# Recognition of Elongation Factor P by a Helical Minibinder

The target is elongation factor P from Sphingomonadaceae, a bacterial protein that helps the ribosome join consecutive prolines. The sequence used may be a single domain of it.

Target sequence: MLLALSLAAAAPPAFAVPGGEIGTLPTGRYQCERQDDATGLVSIRIPEGDFRVRASSSYAAEGKRGSYLLTGDHMVMTSGPFEGRAFRRASYGSLREIGSSGEPGKVRCVLGMRVMP

The site combines strands and loops. Val17, Pro18, Ile22 and Leu69 of the target offer greasy surface, Arg54 and Arg65 carry positive charge, and Ser56, Ser58, Ser67, Thr78 and Ser79 add small polar groups. The binder is a 94-residue minibinder that meets this surface with three helices and a short tail.

Starting binder: QNPLLSPAAVNKAIAAILQELKPELFEAVRAQRKAENEDGDAEVDDDDVEKMVNSMLKGLAKILQSYYAENPGASLQVAVDFVKQYIEVIRQVQ

Predicted complex (target, then binder):
Amino acid sequence: MLLALSLAAAAPPAFAVPGGEIGTLPTGRYQCERQDDATGLVSIRIPEGDFRVRASSSYAAEGKRGSYLLTGDHMVMTSGPFEGRAFRRASYGSLREIGSSGEPGKVRCVLGMRVMP
Amino acid sequence: QNPLLSPAAVNKAIAAILQELKPELFEAVRAQRKAENEDGDAEVDDDDVEKMVNSMLKGLAKILQSYYAENPGASLQVAVDFVKQYIEVIRQVQ
């Protein structure tokens, strides 16, 4: 009775890891802004929140380095000056900062034009 | 995991898995830092690497603990595979 076959182990179909497959973000400078109303048309730049995504799950901010972990569209800064900041990827190069329970915040960080190295 | 383990036992198993994989994560981060220095002779400060790794392990532990709280019957192999996948992404060549 292993119907079970697929059920028993919960046939970890998606592998049930947080958020899915681990990937990497497009590299470059992400510029952050806060949206102050429901329309999203009013935004205020937050330059101190900016960061540069580097290769291999790395980022730079405040002259220091950190790491991030992207699973599916969920990203969390796992070390460095922004450790603990989490985001949901809304589209290519667009991240919305989220709270610890996944609730969307007011901050969006957007990949700008590629800055020359 | 069979996972008739208590939450405390699961968290202890997560910690053990992370400690077992720590050397591999350390070397991946060290190699990444060395490649980012790219002037050939730049030193990689192993204390800085360990500090970064310890922060990453704390973050991984929280993510895994949350996962098993919502999926109490999931195999501990999920945690091993997840951490190994993360290490592999860190080792990626640009």
């Amino acid at each position: 009775m292993l119907l079970a076959l697929s059920l028993a182990a919960a046939a970890p179909p998606a592998f049930a890891v947080p958020g899915g497959e681990i990937g990497t973000l497009p590299t470059g400078r992400y510029q952050c802004e806060r949206q102050d109303d429901a329309t999203g048309l009013v935004s205020i730049r937050i330059p101190e929140g900016d960061f540069r995504v580097r290769a291999s799950s790395s980022y730079a901010a405040e002259g220091k380095r950190g790491s991030y972990l992207l699973t599916g569209d969920h990203m969390v800064m796992t070390s460095g000056p922004f450790e603990g900041r989490a985001f949901r990827r809304a589209s290519y190069g667009s991240l919305r900062e989220i709270g610890s329970s996944g609730e969307p915040g007011k901050v969006r960080c957007v990949l700008g034009m590629r800055v020359m190295p | 995991q069979n996972p008739l383990l208590s939450p405390a036992a699961v968290n202890k198993a997560i910690a053990a898995i992370l400690q077992e994989l720590k050397p591999e994560l350390f070397e991946a981060v060290r190699a990444q830092r060395k490649a980012e220095n790219e002037d050939g002779d730049a030193e990689v400060d192993d204390d800085d690497v360990e500090k970064m790794v310890n922060s990453m392990l704390k973050g991984l532990a929280k993510i895994l603990q949350s996962y098993y709280a919502e999926n109490p019957g999931a195999s501990l192999q999920v945690a091993v595979d997840f951490v190994k996948q993360y290490i592999e992404v860190i080792r990626q060549v640009q």

Structures and binding effects alike are computed by a model that predicts structures; none has been measured. Each candidate below is compared with the running best, the strongest predicted design up to that point.

## 1. L60F

Predicted affinity for the target after L60F: greatly reduced. Leu60 lies on the binder's second helix, where it makes only slight contact with the target's Leu69. With Phe60 the model no longer settles on a reliable placement, so no new contacts can be read. The larger aromatic ring may simply be too bulky for this position. The starting design remains the running best.

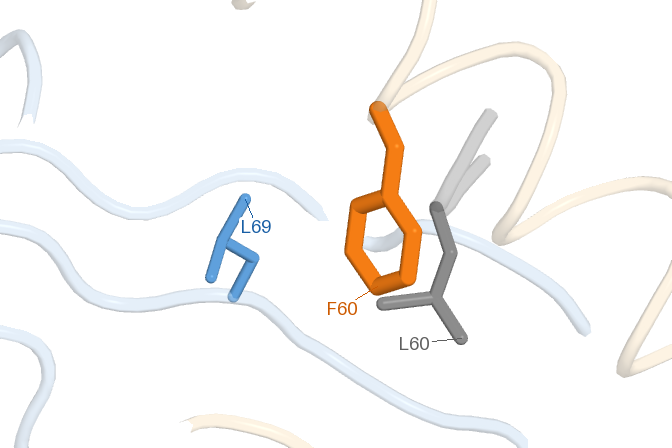
Close-up of L60F with the target's Leu69; the old side chain is gray, the new one orange and the target blue. Dashes in these pictures mark polar contacts in a single prediction; a bond that most other predictions lack is treated as absent in the text.

## 2. N37V

Introduced into the running best, N37V produces a predicted loss in binding to the target. Asn37, on the binder's first helix, lies at the margin of the interface and only grazes the target's Arg65. Val37 has no lasting contact with the target. One plausible reason is polarity: valine gives up a polar group and finds no greasy partner in return. Asn37 is kept.

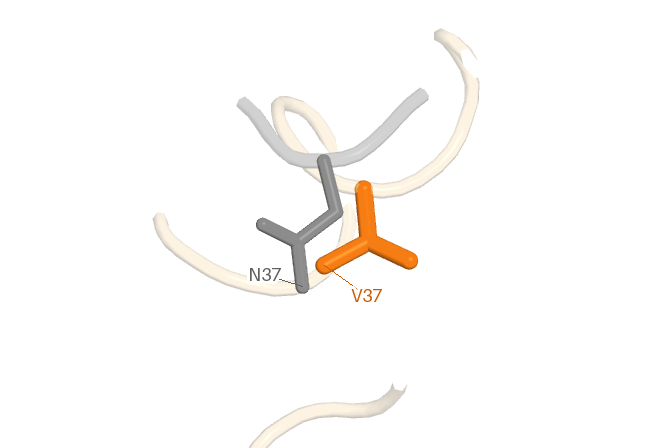
Close-up of N37V, with the old binder laid onto the new pose; no target residue is close enough to be drawn.

## 3. M56L

With M56L, the computed affinity of the binder for the target falls by a wide margin. Met56 sits on the second helix and packs against the target's Ser67 and Thr78. For Leu56 the model finds no dependable pose. Both side chains are hydrophobic, so the difference probably lies in shape, methionine being long and flexible where leucine is shorter and branched. Met56 stays in the running best.

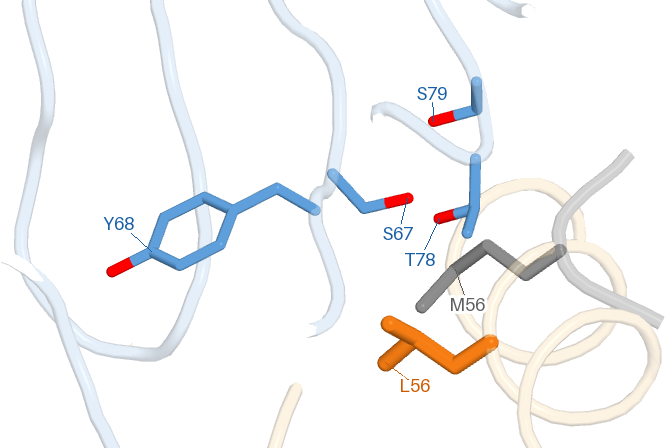
Close-up of M56L with the target's Ser67, Tyr68, Thr78 and Ser79.

## 4. E36K

It is E36K that is being evaluated, and the resulting binder is predicted to be a far looser binder of the target than the running best. Glu36, on the first helix, forms salt bridges with the target's Arg54 and Arg65, packs on Arg54 and hydrogen-bonds to Ser58. Lys36 leaves the model without a trustworthy arrangement. The likely reason is charge: lysine would set a positive group against two arginines. The running best keeps Glu36.

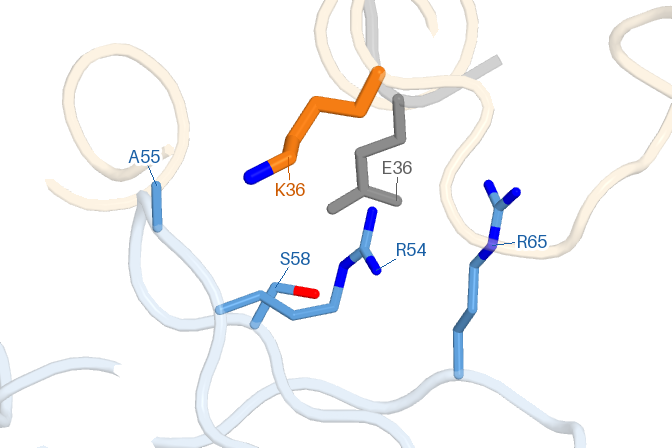
Close-up of E36K, with the variant laid onto the earlier design's pose, showing the target's Arg54, Ala55, Ser58 and Arg65.

## 5. Y67W

Consider Y67W, which is predicted to improve binding. Tyr67, on the second helix, packs on the target's Ala16, Val17 and Pro18, and its side chain hydrogen-bonds to the backbone of Ala16. Trp67 gives up that hydrogen bond and the Ala16 contact but still packs on Val17 and Pro18. Elsewhere, the binder's Tyr86 now also packs on the target's Ile22. The larger aromatic surface of tryptophan may suit the greasy Val17 and Pro18 well enough to outweigh the lost hydrogen bond. Y67W is carried forward as the new running best.

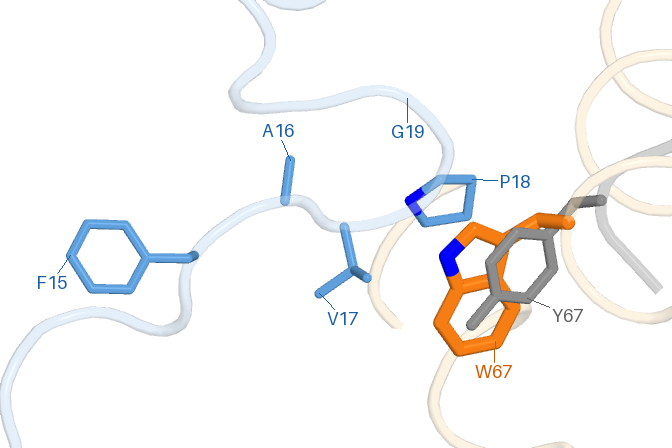
Close-up of Y67W with the target's Phe15, Ala16, Val17, Pro18 and Gly19.

## 6. M56L, with Trp67 in place

Here M56L is examined again, now alongside Trp67. Binding to the target is, by prediction, strongly diminished by it. In this running best, Met56 packs on the target's Ser67 and shares a backbone-to-backbone hydrogen bond with Thr78. Leu56 once more yields no pose that can be relied on. The result matches the earlier one, and the same inference about side-chain shape fits it. The substitution is not kept.

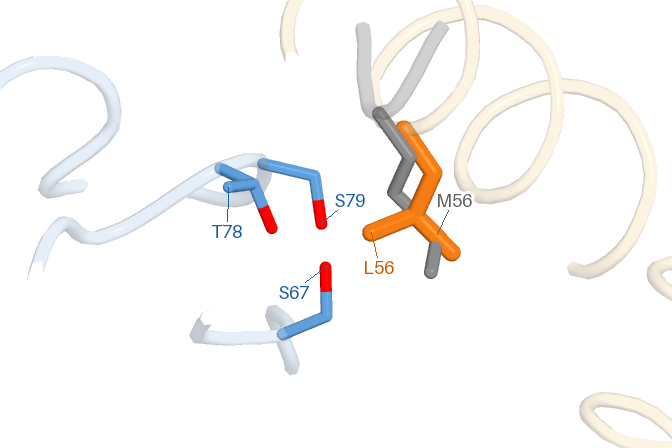
Close-up of M56L with the target's Ser67, Thr78 and Ser79.

## 7. Y86I

Predicted affinity for the target after Y86I: greatly reduced. Tyr86, on the third helix, packs on the target's Ile22, Tyr68 and Leu69, while its side chain hydrogen-bonds to the backbone of Tyr68 and to Thr78. With Ile86 the model cannot place the binder confidently. Isoleucine is hydrophobic but has neither an aromatic ring nor a hydroxyl group, so it cannot replace those hydrogen bonds, which probably accounts for much of the loss. Tyr86 remains.

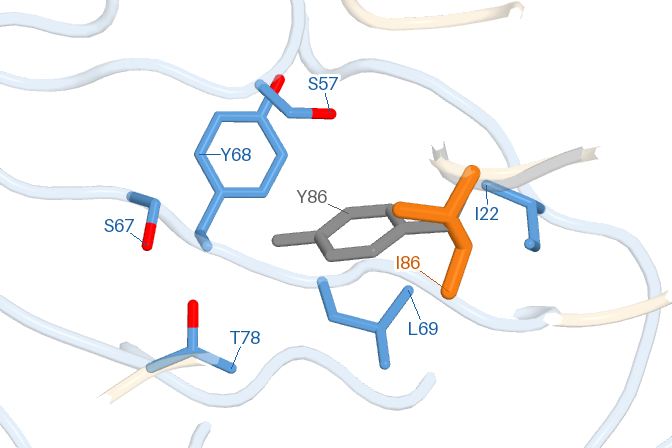
Close-up of Y86I, with the variant laid onto the earlier design's pose, showing the target's Ile22, Ser57, Ser67, Tyr68, Leu69 and Thr78.

## 8. M52E

Introduced into the running best, M52E produces a predicted gain in binding to the target. Met52, on the second helix, packs on the target's Gly66 and Ser67. Glu52 instead forms a salt bridge with Arg65, and it packs on and hydrogen-bonds to Ser79. The binder's Gln32 also gains a hydrogen bond to Arg65, while Tyr86 loses its packing on Ile22. The most natural explanation is charge, a negative side chain now facing a positive one. M52E joins Y67W in the running best.

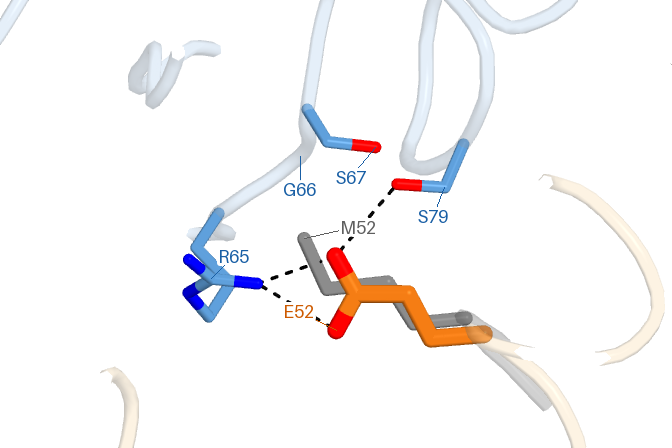
Close-up of M52E with the target's Arg65, Gly66, Ser67 and Ser79.

## 9. I63H

With I63H, the predicted affinity of the binder for the target stays about where it was. Ile63, on the second helix, packs on the target's Leu69. His63 keeps that contact, adds packing on Pro18 and Thr71, and makes a side-chain hydrogen bond to the backbone of Pro18. Tyr86 also regains its packing on Ile22. These additions bring no predicted benefit, perhaps because histidine is more polar than isoleucine and gives up some hydrophobic character beside Leu69. Ile63 is retained.

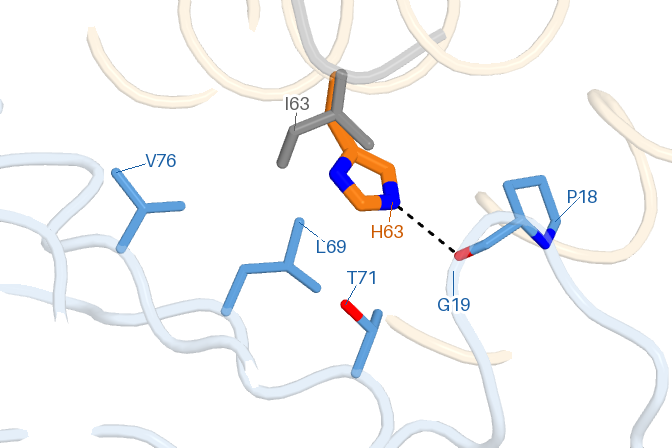
Close-up of I63H with the target's Pro18, Gly19, Leu69, Thr71 and Val76.

## 10. V78I

It is V78I that is being evaluated, and the resulting binder is predicted to be about as tight a binder of the target as the running best. Val78, on the third helix, lightly touches the target's Ala16 and Val17; Ile78 lightly touches Ala16 alone. The two side chains are both hydrophobic and differ little in size, so a small effect at such a marginal contact is unsurprising. Val78 stays.

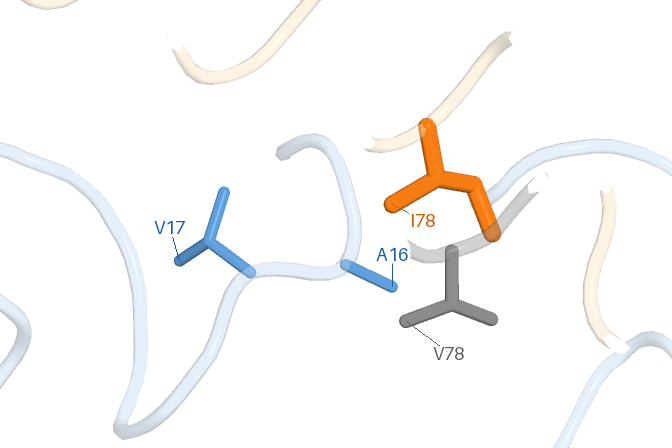
Close-up of V78I with the target's Ala16 and Val17.

## 11. N37Q

Consider N37Q, which is predicted to leave binding much as it was. In the current running best, Asn37 on the first helix has no steady contact with the target, and Gln37 has none either. The substitution preserves a polar amide, which may be why it avoids the loss predicted for valine at this position. The running best is unchanged.

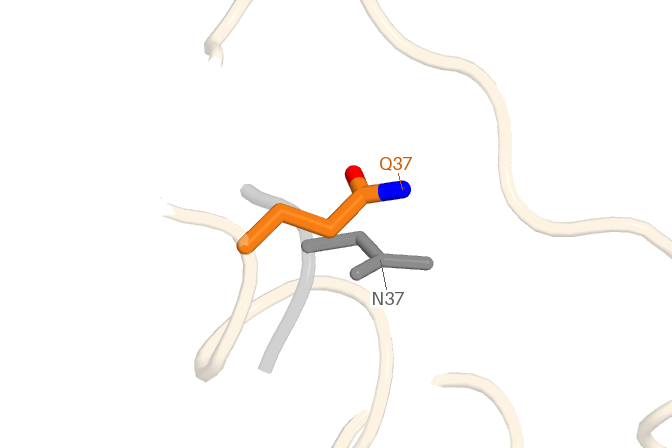
Close-up of N37Q; no target residue is close enough to be drawn.

## 12. R30K

Here R30K is examined. Binding to the target is predicted to be essentially unaffected by it. Arg30, on the first helix, makes no steady contact with the target, and neither does Lys30. The positive charge is conserved and the interface does not involve this side chain, so little change is to be expected. Arg30 is kept.

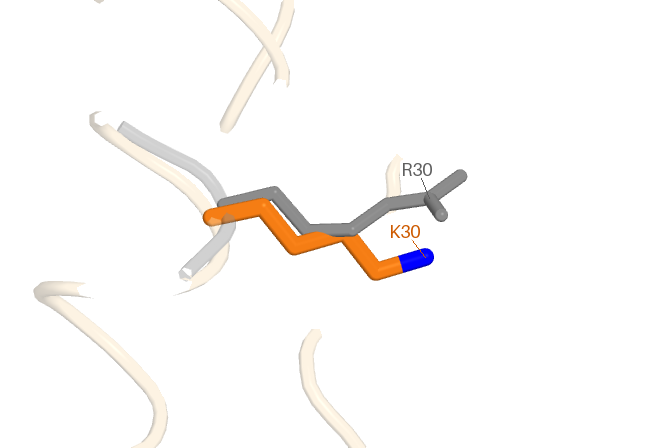
Close-up of R30K; no target residue is close enough to be drawn.

## 13. S55T

Predicted affinity for the target after S55T: about unchanged. Ser55, on the second helix, packs on the target's Ser79 and hydrogen-bonds to Glu83. Thr55 packs on Glu83 instead, without the hydrogen bond. Nearby, Met56 loses its backbone hydrogen bond with Thr78, and Ile63 its packing on Leu69. So many lost contacts would suggest weaker binding, and the contacts do not explain why the prediction holds level. Ser55 stays in the running best.

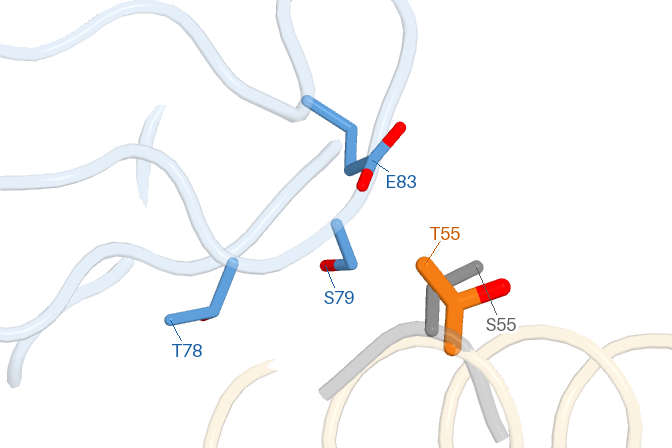
Close-up of S55T with the target's Thr78, Ser79 and Glu83.

## 14. S55N

Introduced into the running best, S55N produces a predicted loss in binding to the target. Asn55 retains what Ser55 has, the packing on the target's Ser79 and the hydrogen bond to Glu83, and adds packing on Glu83. By contacts alone it should do at least as well as serine, so they leave the loss unexplained. Ser55 is kept again.

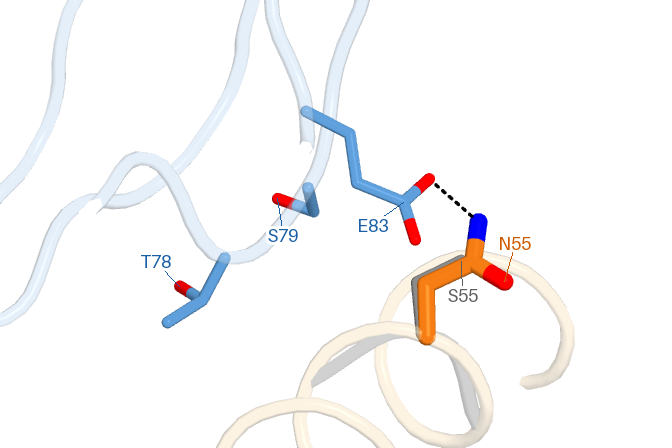
Close-up of S55N, with the old binder laid onto the new pose, showing the target's Thr78, Ser79 and Glu83.

## 15. Q85E

With Q85E, the modelled affinity of the binder for the target stays roughly where it was. Gln85, on the third helix, packs on the target's Ile22, and Glu85 does the same. The side chains are similar in size, and the added negative charge gains no salt bridge here, which may be why nothing much changes. The running best keeps Gln85.

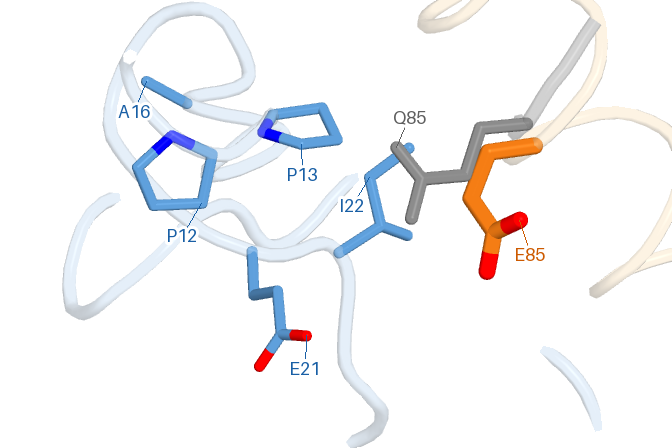
Close-up of Q85E with the target's Pro12, Pro13, Ala16, Glu21 and Ile22.

## 16. E52L

It is E52L that is being evaluated, and the resulting binder is predicted to be a far looser binder of the target than the running best. Glu52 holds the salt bridge to the target's Arg65 and the contacts with Ser79. With Leu52 no credible pose emerges. An uncharged side chain cannot pair with Arg65, which fits the gain predicted when glutamate replaced methionine here. It does not explain why leucine fares so badly when methionine, also uncharged, allowed a workable interface. Glu52 remains.

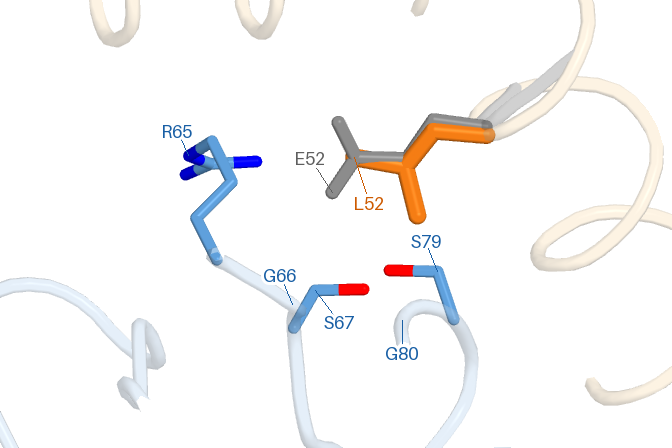
Close-up of E52L, with the variant laid onto the earlier design's pose, showing the target's Arg65, Gly66, Ser67, Ser79 and Gly80.

## 17. V89Y

Consider V89Y, which is predicted to worsen binding severely. Val89, on the third helix, lies lightly against the target's Ile22, Thr24, Ser56 and Ser57. Tyr89 packs on Ile22 and Gly23, and its side chain hydrogen-bonds to the backbone of Ile22. Glu52 gains a hydrogen bond to Ser67, but Tyr86 loses its packing on Tyr68. More contacts thus accompany a much poorer prediction, possibly because tyrosine is too large for a place that valine fills lightly. Val89 stays.

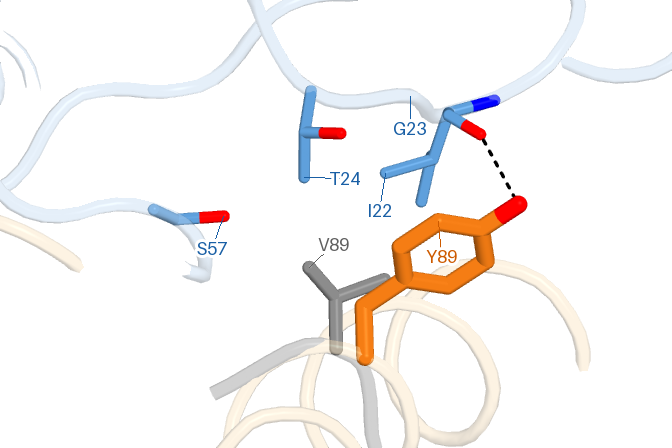
Close-up of V89Y with the target's Ile22, Gly23, Thr24 and Ser57.

## 18. R33Q

Here R33Q is examined. Binding to the target is predicted to be nearly unaffected by it. Arg33, on the first helix, packs on the target's Arg65 despite the like charge. Gln33 keeps the packing and removes the repulsion. That this brings no predicted gain suggests the repulsion costs little, perhaps because Glu36 and Glu52 already offset the charge of Arg65. Arg33 is retained.

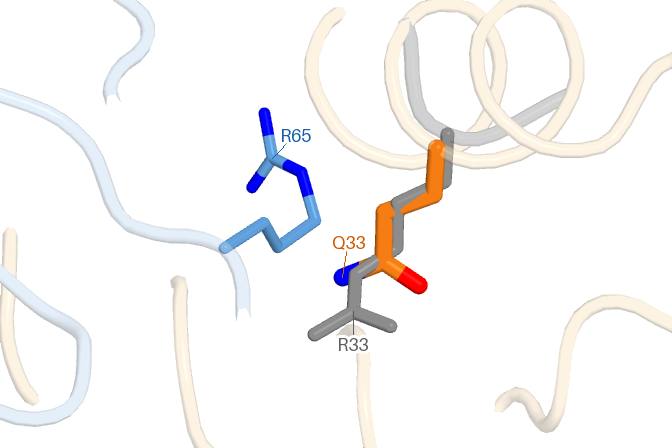
Close-up of R33Q with the target's Arg65.

## 19. M56F

Predicted affinity for the target after M56F: greatly reduced. Met56 packs on the target's Ser67 and Thr78 and shares the backbone hydrogen bond with Thr78. Phe56, like Leu56 before it, gives no pose worth trusting. A rigid aromatic ring is a poor stand-in for a slender, flexible side chain, which is consistent with both failed replacements. Met56 is kept.

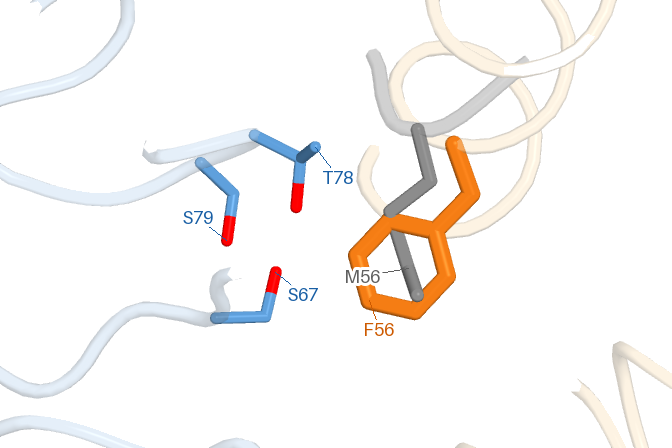
Close-up of M56F with the target's Ser67, Thr78 and Ser79.

## The final design

The best design overall is the one carrying Y67W and M52E. It is predicted to bind far better than the starting design, and its modelled interface is confident.

Final binder: QNPLLSPAAVNKAIAAILQELKPELFEAVRAQRKAENEDGDAEVDDDDVEKEVNSMLKGLAKILQSWYAENPGASLQVAVDFVKQYIEVIRQVQ

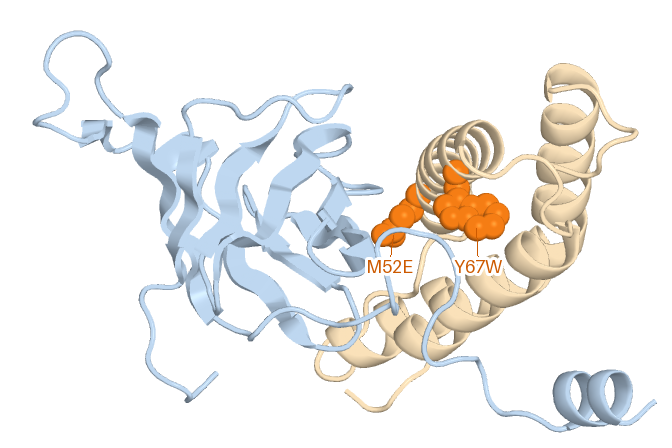
The whole final complex, with the target in pale blue, the binder in pale orange and the side chains that differ from the start as orange spheres.

## What this target wants from a binder

The predictions favor negative charge opposite the target's arginines. Glutamate at position 36 meets Arg54 and Arg65, and glutamate at position 52 meets Arg65; a lysine at the first or a leucine at the second is predicted to cost a great deal.

Against the greasy surface of Val17 and Pro18, they favor a large aromatic side chain at position 67, with tryptophan ahead of tyrosine. Position 86 appears to need tyrosine, which combines packing on Tyr68 and Leu69 with hydrogen bonds; isoleucine does not replace it. Position 56 favors methionine over both leucine and phenylalanine, so hydrophobicity alone is not enough there.

Bulk is best added with care. Phenylalanine at position 60 and tyrosine at position 89 are both predicted to be very unfavorable, the latter despite new contacts. Serine at position 55 is matched by threonine but not by asparagine, for reasons the contacts do not show.

Other positions are more forgiving of the changes examined: 30, 33, 63, 78 and 85 each accept one similar or more polar residue with little predicted effect. Position 37 tolerates glutamine but not valine, which argues for keeping the edge of the interface polar. Throughout, the number of contacts is an uncertain guide; what the predictions reward is a side chain whose charge, size and polarity match the patch of target it faces.